Designing a minibinder against a PIN domain protein from Cytophagaceae

This site asks a binder to do opposite kinds of chemistry side by side. Greasy leucines and isoleucines favor burial, but they lie among glutamates, lysines and histidines, which cost energy to strip of water unless a polar partner takes its place. Exposed backbone in the loops poses the same problem.

The target sequence is: MNLTDVPARYYFDTSIFGGYYDDEFLFETNLIFEKVLSGKIICLYSEIIEEELKKAPSRVTKLFNTLNDNQKEKIHISEEILMLAHEYITEKVVGETSLYDCIHIAAATVHQADALISWNFKHIVNSNRIIGYNHINSQRGLIQITIKSPREIL

The starting binder, 65 residues with two helices, is: MKLKNLSKKERIKYLKRQIEDFYKLEDFFSKIAASSNSESAESLYEALRKMRKSIQRLYKEELKQ

Folding the sequences together gives this model.
């Protein structure tokens, strides 16, 4: 429980929960969830995950709900988060990332997550995109967000 | 910061997708505001609506070119 008195605060986008039911990602996703269950990681998430989970198989929603309240930390979307996500969109009109993805990155940044963890290689765990997000973050005096797949933290 | 080289057709498709996402999130927060009388959810709805309109302006500008 406590590398320093507080578990690591990793922000999970919705794709992490889908990885539990995808043979390609299952092994690493299980290892990440073992760290959450053992108290080494707190699962940071934003309230928009509820909207995204409406489209997911019910077993994905059920998995998310098996985590205890002390294993999850909900981020309330704020106008600051939305303004940053909007800026990601307007500064990157070409080579798009969805609004939902931009909100995940903005929420992790504004709330100073230790890392954003995702299986979304196309739009989130993508080196050229990460440089772009962190350039905007730097211009706003915000932290440089660490973005990794589960494979990069195990 | 460099923009990716997309065709006009691709830029229009991207902007349409962003507008659709804004409508979905506007609906999400609008329902929360109505069901819980949440002033914060109403404020987020209004912020999303303003941002969507700015994206719609970019979309209309692309259609003119």
């Amino acid at each position: 429980m406590n590398l320093t008195d507080v578990p690591a605060r990793y922000y999970f986008d919705t794709s992490i929960f889908g990885g539990y039911y995808d043979d390609e990602f299952l092994f690493e996703t299980n290892l990440i969830f073992e760290k959450v269950l053992s108290g080494k990681i707190i699962c940071l998430y934003s309230e928009i995950i509820e909207e995204e989970l409406k489209k997911a198989p019910s077993r994905v929603t059920k998995l998310f709900n098996t985590l205890n309240d002390n294993q999850k930390e909900k981020i309330h979307i704020s106008e600051e988060i939305l303004m940053l996500a909007h800026e990601y969109i307007t500064e990157k009109v070409v080579g798009e990332t969805s609004l939902y993805d931009c909100i995940h990155i903005a929420a992790a940044t504004v709330h100073q997550a230790d890392a954003l963890i995702s299986w979304n290689f196309k739009h989130i765990v993508n080196s050229n995109r990460i440089i772009g997000y962190n350039h905007i973050n730097s211009q706003r005096g915000l932290i440089q967000i660490t973005i990794k797949s589960p494979r990069e933290i195990l | 910061m460099k923009l990716k080289n997309l065709s006009k057709k691709e830029r229009i498709k991207y902007l349409k997708r962003q507008i659709e996402d804004f409508y979905k999130l506007e609906d999400f927060f609008s329902k929360i505001a109505a069901s819980s009388n949440s002033e914060s959810a109403e404020s987020l709805y209004e912020a999303l609506r303003k941002m969507r309109k700015s994206i719609q302006r970019l979309y209309k500008e692309e259609l003119k070119q």

Every structure here is a model, and each gain, loss or tie is estimated by computation rather than measured. Each variant is made from, and compared with, the best design so far, called the parent.

1. What happens when the binder takes I32K in its first helix and K50R in its second? Prediction: the variant ranks better and becomes the parent. Neither old side chain had a steady target contact. Now K32 forms salt bridges with target E47 and E50, despite the nearby positive charge of target K74, and R50 pairs with target E79. Matching these acids probably helps, though the edits cannot be credited separately.

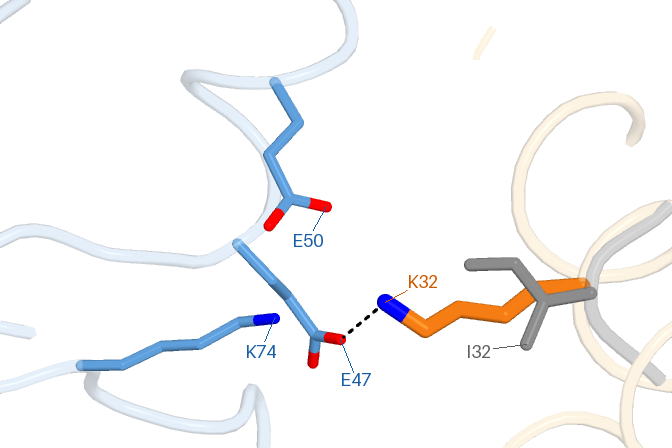
I32K beside target E47, E50 and K74, with the old side chain gray, the new one orange and target residues blue. The close-ups each come from a single predicted structure, whose polar contacts are dashed; the discussion ignores those that don't recur across predictions.

2. How does L44T, a smaller and more polar side chain in the second helix, fare? Prediction: it is advantageous and is kept. Leucine lay against target I77, S78 and L82. Threonine retains only the I77 contact, but adds a hydrogen bond to that residue's backbone, while binder L25 and F29 settle against target I48. A hydroxyl seems to suit this loop edge better than hydrocarbon bulk.

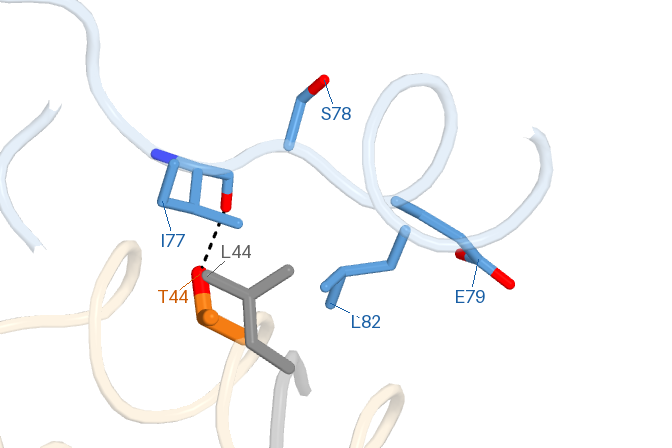
L44T with target I77, S78, E79 and L82.

3. What do L25Q, F28L and I55V do together? Prediction: they rank far worse, so the parent stands. Binder Q25 hydrogen-bonds to target Y100 but gives up leucine's contact with I48. Binder L28 loses the ring's packing against target E50 and E51, and V55 only grazes target H86 and T90. The likely cost is lost nonpolar coverage, which the new hydrogen bond does not repay.

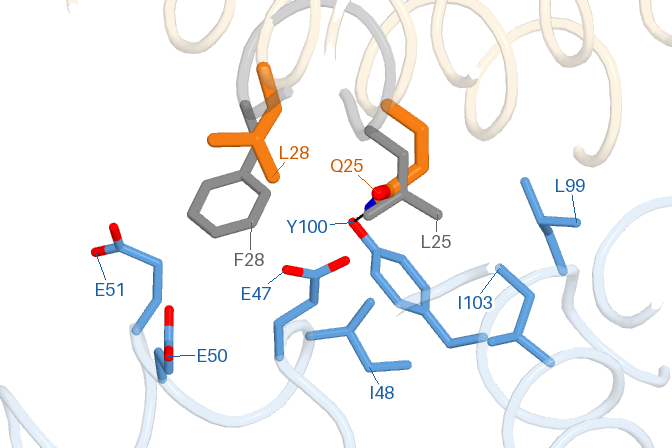
L25Q and F28L among target I48, E50, E51, L99 and Y100.

4. What follows from K2R in the opening loop and D21E in the first helix? Prediction: the pair comes out behind and is dropped. Binder R2 adds a salt bridge to target E91. Binder E21 keeps its hydrogen bond to the backbone of target L99, but trades packing on Y100 for S98. Binder S54 also loses its bond to target H86. With gains and losses mixed, the contacts offer no clear cause.

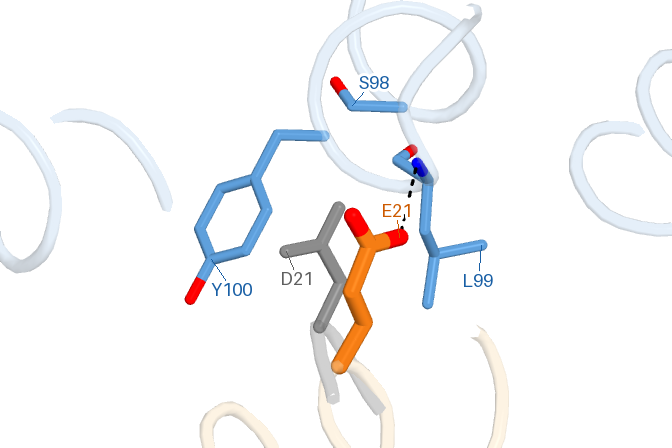
D21E beside target S98, L99 and Y100.

5. Where do N5D, Q18T and D21K leave the binder? Prediction: far behind the parent, which remains. Binder position 5 has no steady contact either way. Q18 touched target I89 and bonded to the backbone of T97 and L99, whereas T18 holds nothing steadily. Binder K21 still touches target L99 but loses its backbone bond and the Y100 contact. Releasing both grips on this stretch at once may explain the drop.

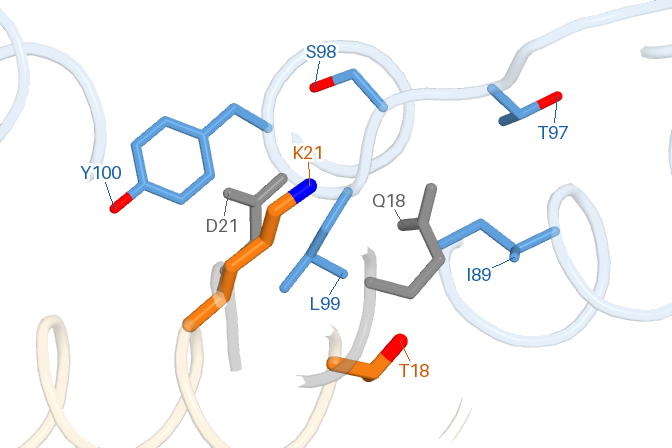
D21K and Q18T near target I89, T97, L99 and Y100.

6. What about K2R, this time with F22Y and S40K? Prediction: the combination comes out ahead, and all three edits carry forward. Binder R2 moves from target E91 to V94. Binder Y22 keeps its ring on target L99 and adds a hydrogen bond to H86. Binder K40 rests on target H76, which serine only brushed, and binder T44 now bonds to H76 too. Engaging the histidines may help, although binder S54 lets go of H86.

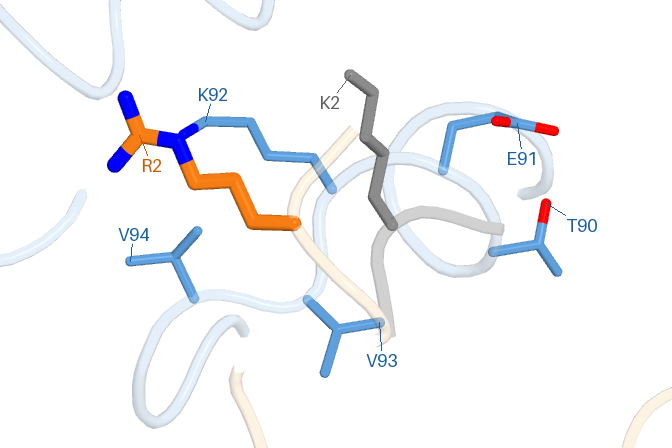
K2R alongside target E91, K92, V93 and V94.

7. How does the interface respond to Y14R, Y22K and A47P? Prediction: the variant ranks far worse and is discarded. No reliable bound arrangement emerges, so there are no new contacts to read. In the parent, the binder's tyrosines cover target I89 and L99, and A47 meets target E79. Charges could be costly on those greasy surfaces, and proline could disrupt the second helix.

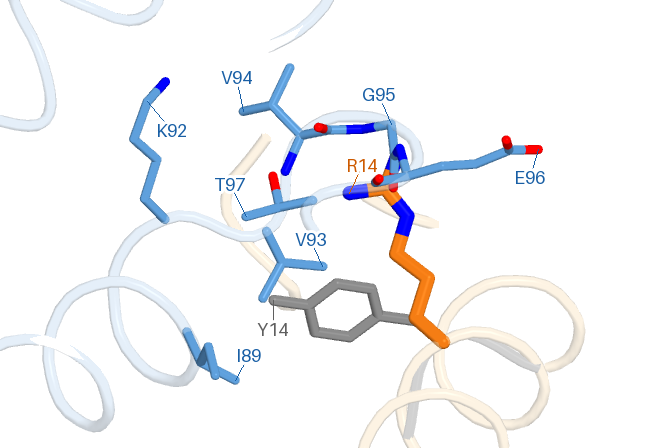
Y14R near target I89, E96 and T97, with the variant laid onto the parent's pose.

8. What is the effect of L3V, Q18T and K24E? Prediction: this variant ranks better and is the new parent. Binder K24 faced the like charge of target K55. E24 instead forms a salt bridge with it and a hydrogen bond to target Y100, although target E51 is close. Binder V3 packs against target K92 and V93, where leucine only skimmed T90. Binder T18 keeps contact with target I89 but loses glutamine's backbone bonds, and binder D21 and Y22 also lose hydrogen bonds. The charge reversal is a plausible contributor, but is not isolated.

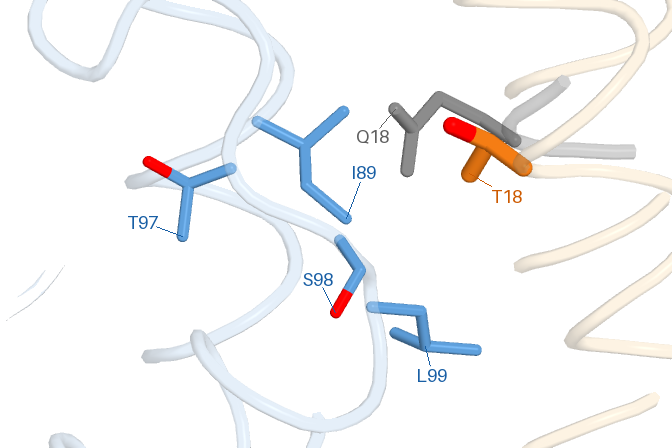
Q18T with target I89, T97, S98 and L99.

9. What comes of V3A, Y22R and L25V? Prediction: they are severely damaging, and none is kept. The model cannot place the binder with confidence. The edits shrink its contact residue at target K92 and V93, swap the ring on target L99 for a charge, and shorten the leucine spanning target I48, E51, L99 and Y100. Weakened central packing is a reasonable guess.

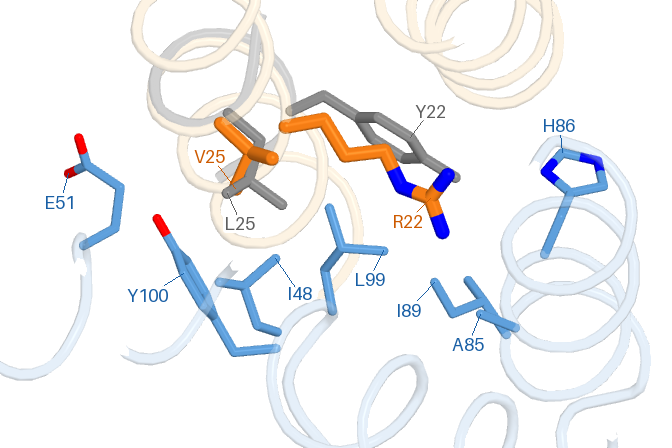
L25V and Y22R near target I48, H86, L99 and Y100, with the variant overlaid on the parent's pose.

10. And what of L6M with L25Y? Prediction: the variant falls far behind, leaving the parent in place. Binder Y25 retains target L99 and Y100 and reaches I103, but loses I48 and E51. Its neighbors suffer too: binder E24 parts from target K55, and F28 from target E50. Binder M6 gives up leucine's contact with target E96 and barely reaches G95. The ring may be too bulky for position 25.

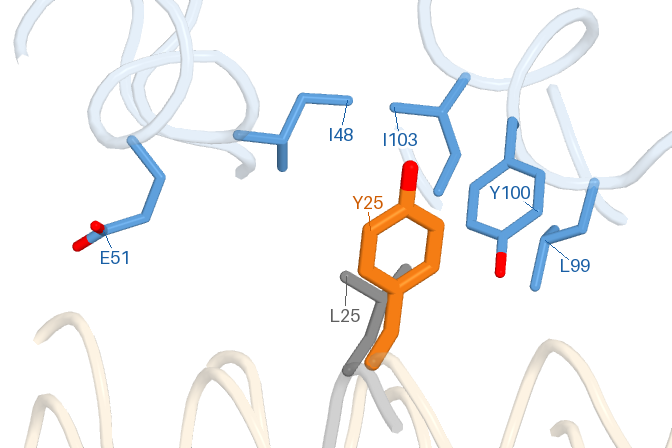
L25Y among target I48, E51, L99, Y100 and I103.

11. How do Y22E and E62Q compare with the parent? Prediction: they rank far worse and are set aside, with no dependable pose. Binder E62 hardly touched target K92, whereas Y22 lay on target L99, so suspicion falls on position 22. Both positive and negative charges there have now accompanied a lost pose, though always alongside other edits.

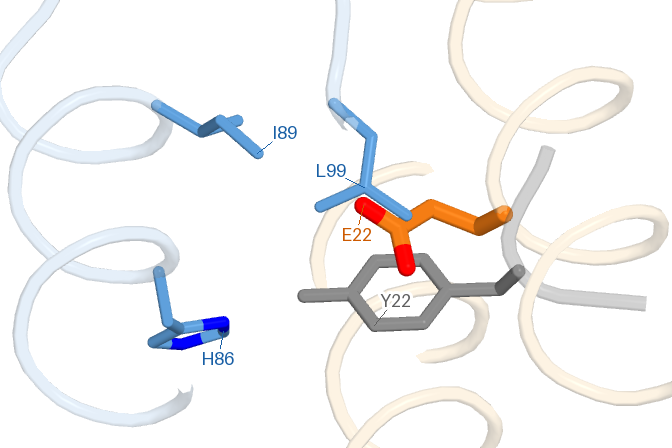
Y22E near target H86, I89 and L99, with the variant superimposed on the parent's pose.

12. What changes with V3D, E10K and E24Q? Prediction: the set is tolerated, ranking about level, so the parent stays. Binder Q24 replaces the salt bridge to target K55 with a hydrogen bond, keeps the bond to Y100, and removes the like charge near target E51. Binder D3 loses valine's packing, and the previously unengaged position 10 merely brushes target E96. A neutral polar partner for K55 may be enough.

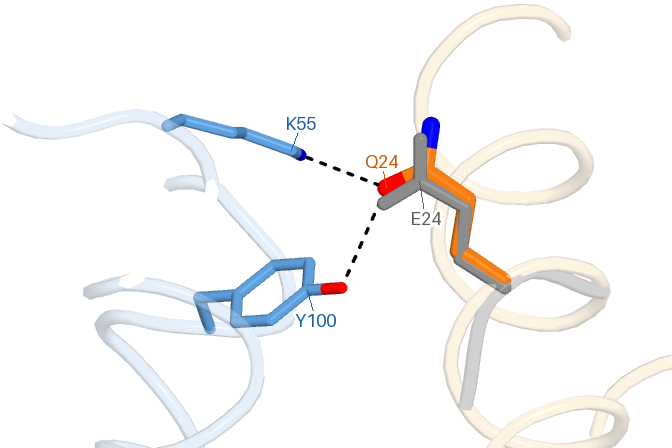
E24Q beside target K55 and Y100.

13. Where do Y14H, D21I and S54H rank? Prediction: worse than the parent, which is retained. Binder Y14 packed against target I89, E96 and T97 and bonded to the T97 backbone, while H14 scarcely reaches T97. Binder H54 loses the serine's bond to target H86, which the parent had regained. Binder I21 covers target L99 and Y100 as aspartate did, so positions 14 and 54 are the likelier causes.

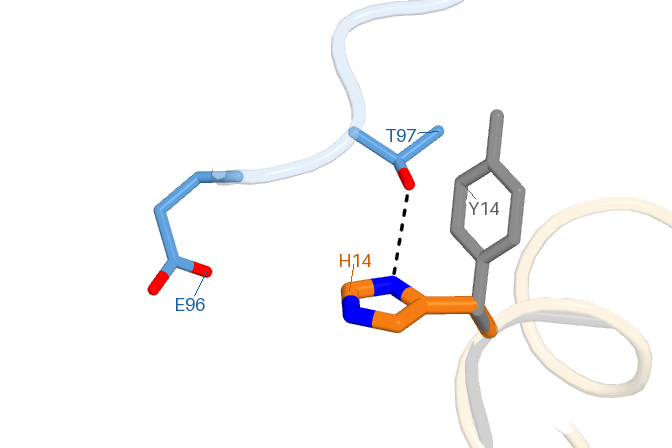
Y14H near target E96 and T97, with the old binder laid onto the new pose.

14. What does Y14H do in the company of Y22F and K40Y? Prediction: the variant comes out behind and is not adopted. Binder H14 holds only target E96, while F22 still covers target L99. Binder Y40 extends beyond target H76 to hydrogen-bond with E47 and the I77 backbone, but binder T44 loses its bond to H76. The shared edit suggests that histidine is too short to do tyrosine's work.

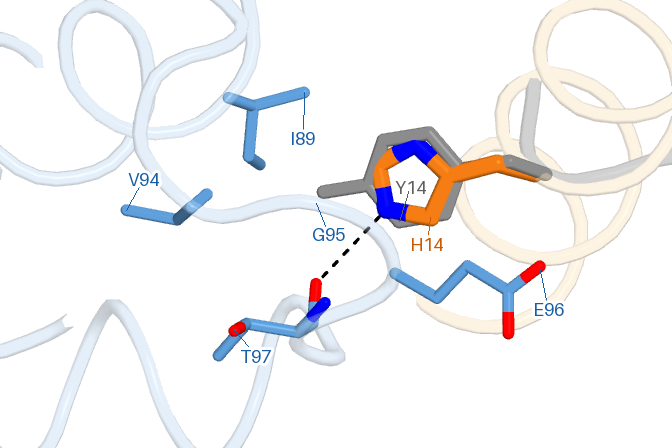
Y14H with target I89, G95, E96 and T97.

15. What does M51E alone do in the second helix? Prediction: it is tolerated, with no clear change, and methionine stays. The methionine lay across target L82, M83 and H86. Glutamate still packs against L82 and H86 and hydrogen-bonds to the M83 backbone. Its carbon stem and new bond may make up for the added charge.

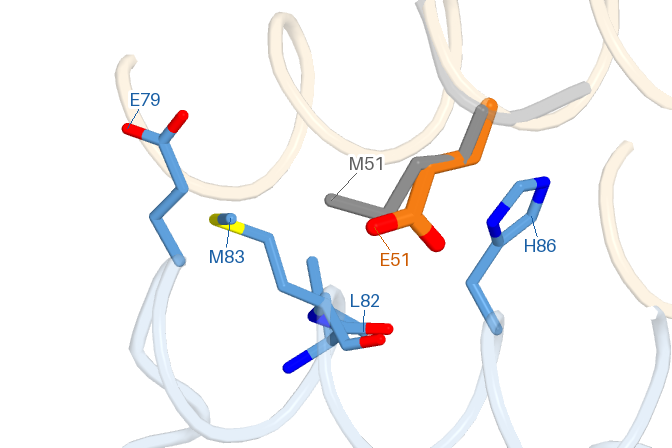
M51E beside target E79, L82, M83 and H86.

16. How do T18K, L48Y and R50Y turn out? Prediction: they rank far worse and go no further. No trustworthy pose is found. In the parent, these binder positions touch target I89, pack against target L82 and pair with target E79, respectively. Charge beside I89, crowding at L82 and the lost salt bridge are all possible causes.

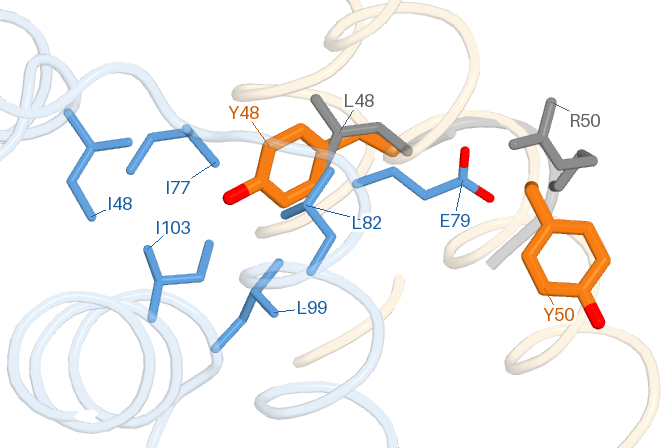
L48Y and R50Y near target I77, E79 and L82, with the variant placed on the parent's pose.

17. What does D21E do by itself? Prediction: it ranks about the same, and aspartate is retained. The longer binder side chain keeps target L99 and Y100, adds S98 and hydrogen-bonds to the L99 backbone. Extra contacts need not bring a gain. Because the parent has changed, this does not settle what happened in variant 4.

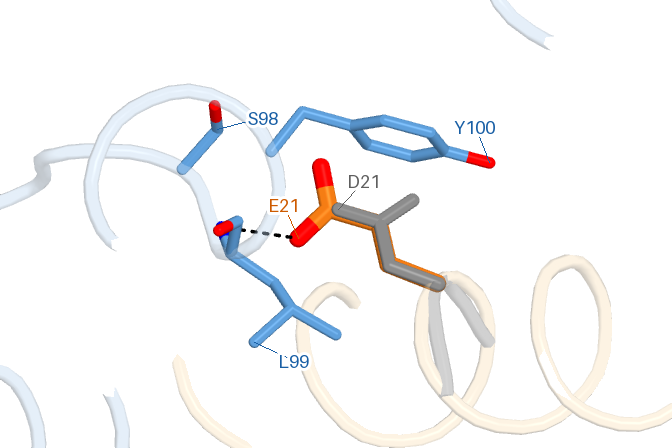
D21E with target S98, L99 and Y100.

18. How does the charge reversal K40E fare? Prediction: it is neutral, and the parent stands. Binder K40 rested against target H76, whereas glutamate makes only glancing contact. That packing apparently contributes little, so S40K may not have driven the gain in variant 6.

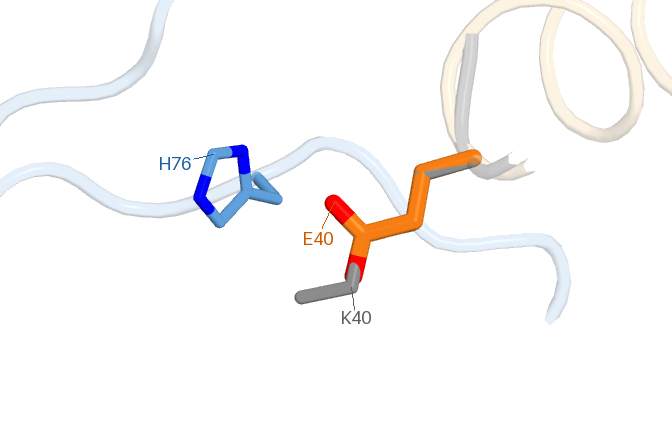
K40E beside target H76.

The best design is variant 8, which carries K2R, L3V, Q18T, F22Y, K24E, I32K, S40K, L44T and K50R. It ranks far better than the start, and its interface is predicted with confidence.

Its sequence is: MRVKNLSKKERIKYLKRTIEDYYELEDFFSKKAASSNSEKAESTYEALRRMRKSIQRLYKEELKQ

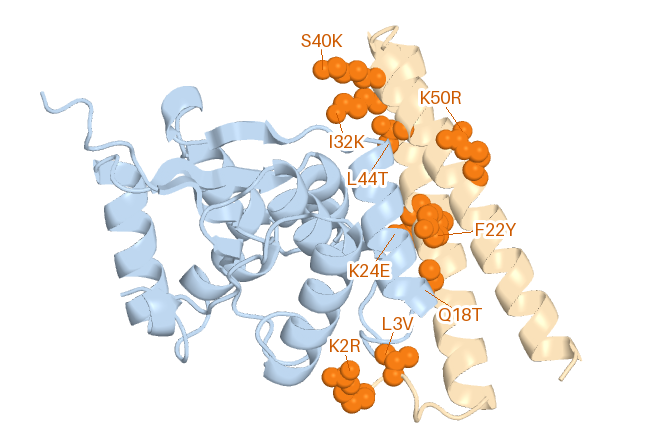
The final complex, with the target pale blue, the binder pale orange and side chains that differ from the start as orange spheres.

What does this target want from a binder? At the center, the predictions favor leucine at binder position 25, spanning target I48, L99 and Y100, and an aromatic ring at 22 over target L99. They favor tyrosine at 14, reaching target I89 and the T97 backbone. Binder F28, F29, L48 and I55 complete the modelled packing, although none was tested alone.

Around that center, they favor polar partners: threonine at binder position 44 for the backbone of target I77, positive side chains at 32 and 50 for target E47 and E79, and glutamate or glutamine at 24 for target K55 and Y100. Binder positions 40 and 51 tolerate glutamate, and 21 accepts either acid in the final design.

The predictions argue against charge at binder position 22, a smaller, bulkier or polar replacement for L25, and histidine or arginine at 14. These warnings are inferences from variants with several edits, but they agree that new polar contacts are unlikely to repay lost central packing.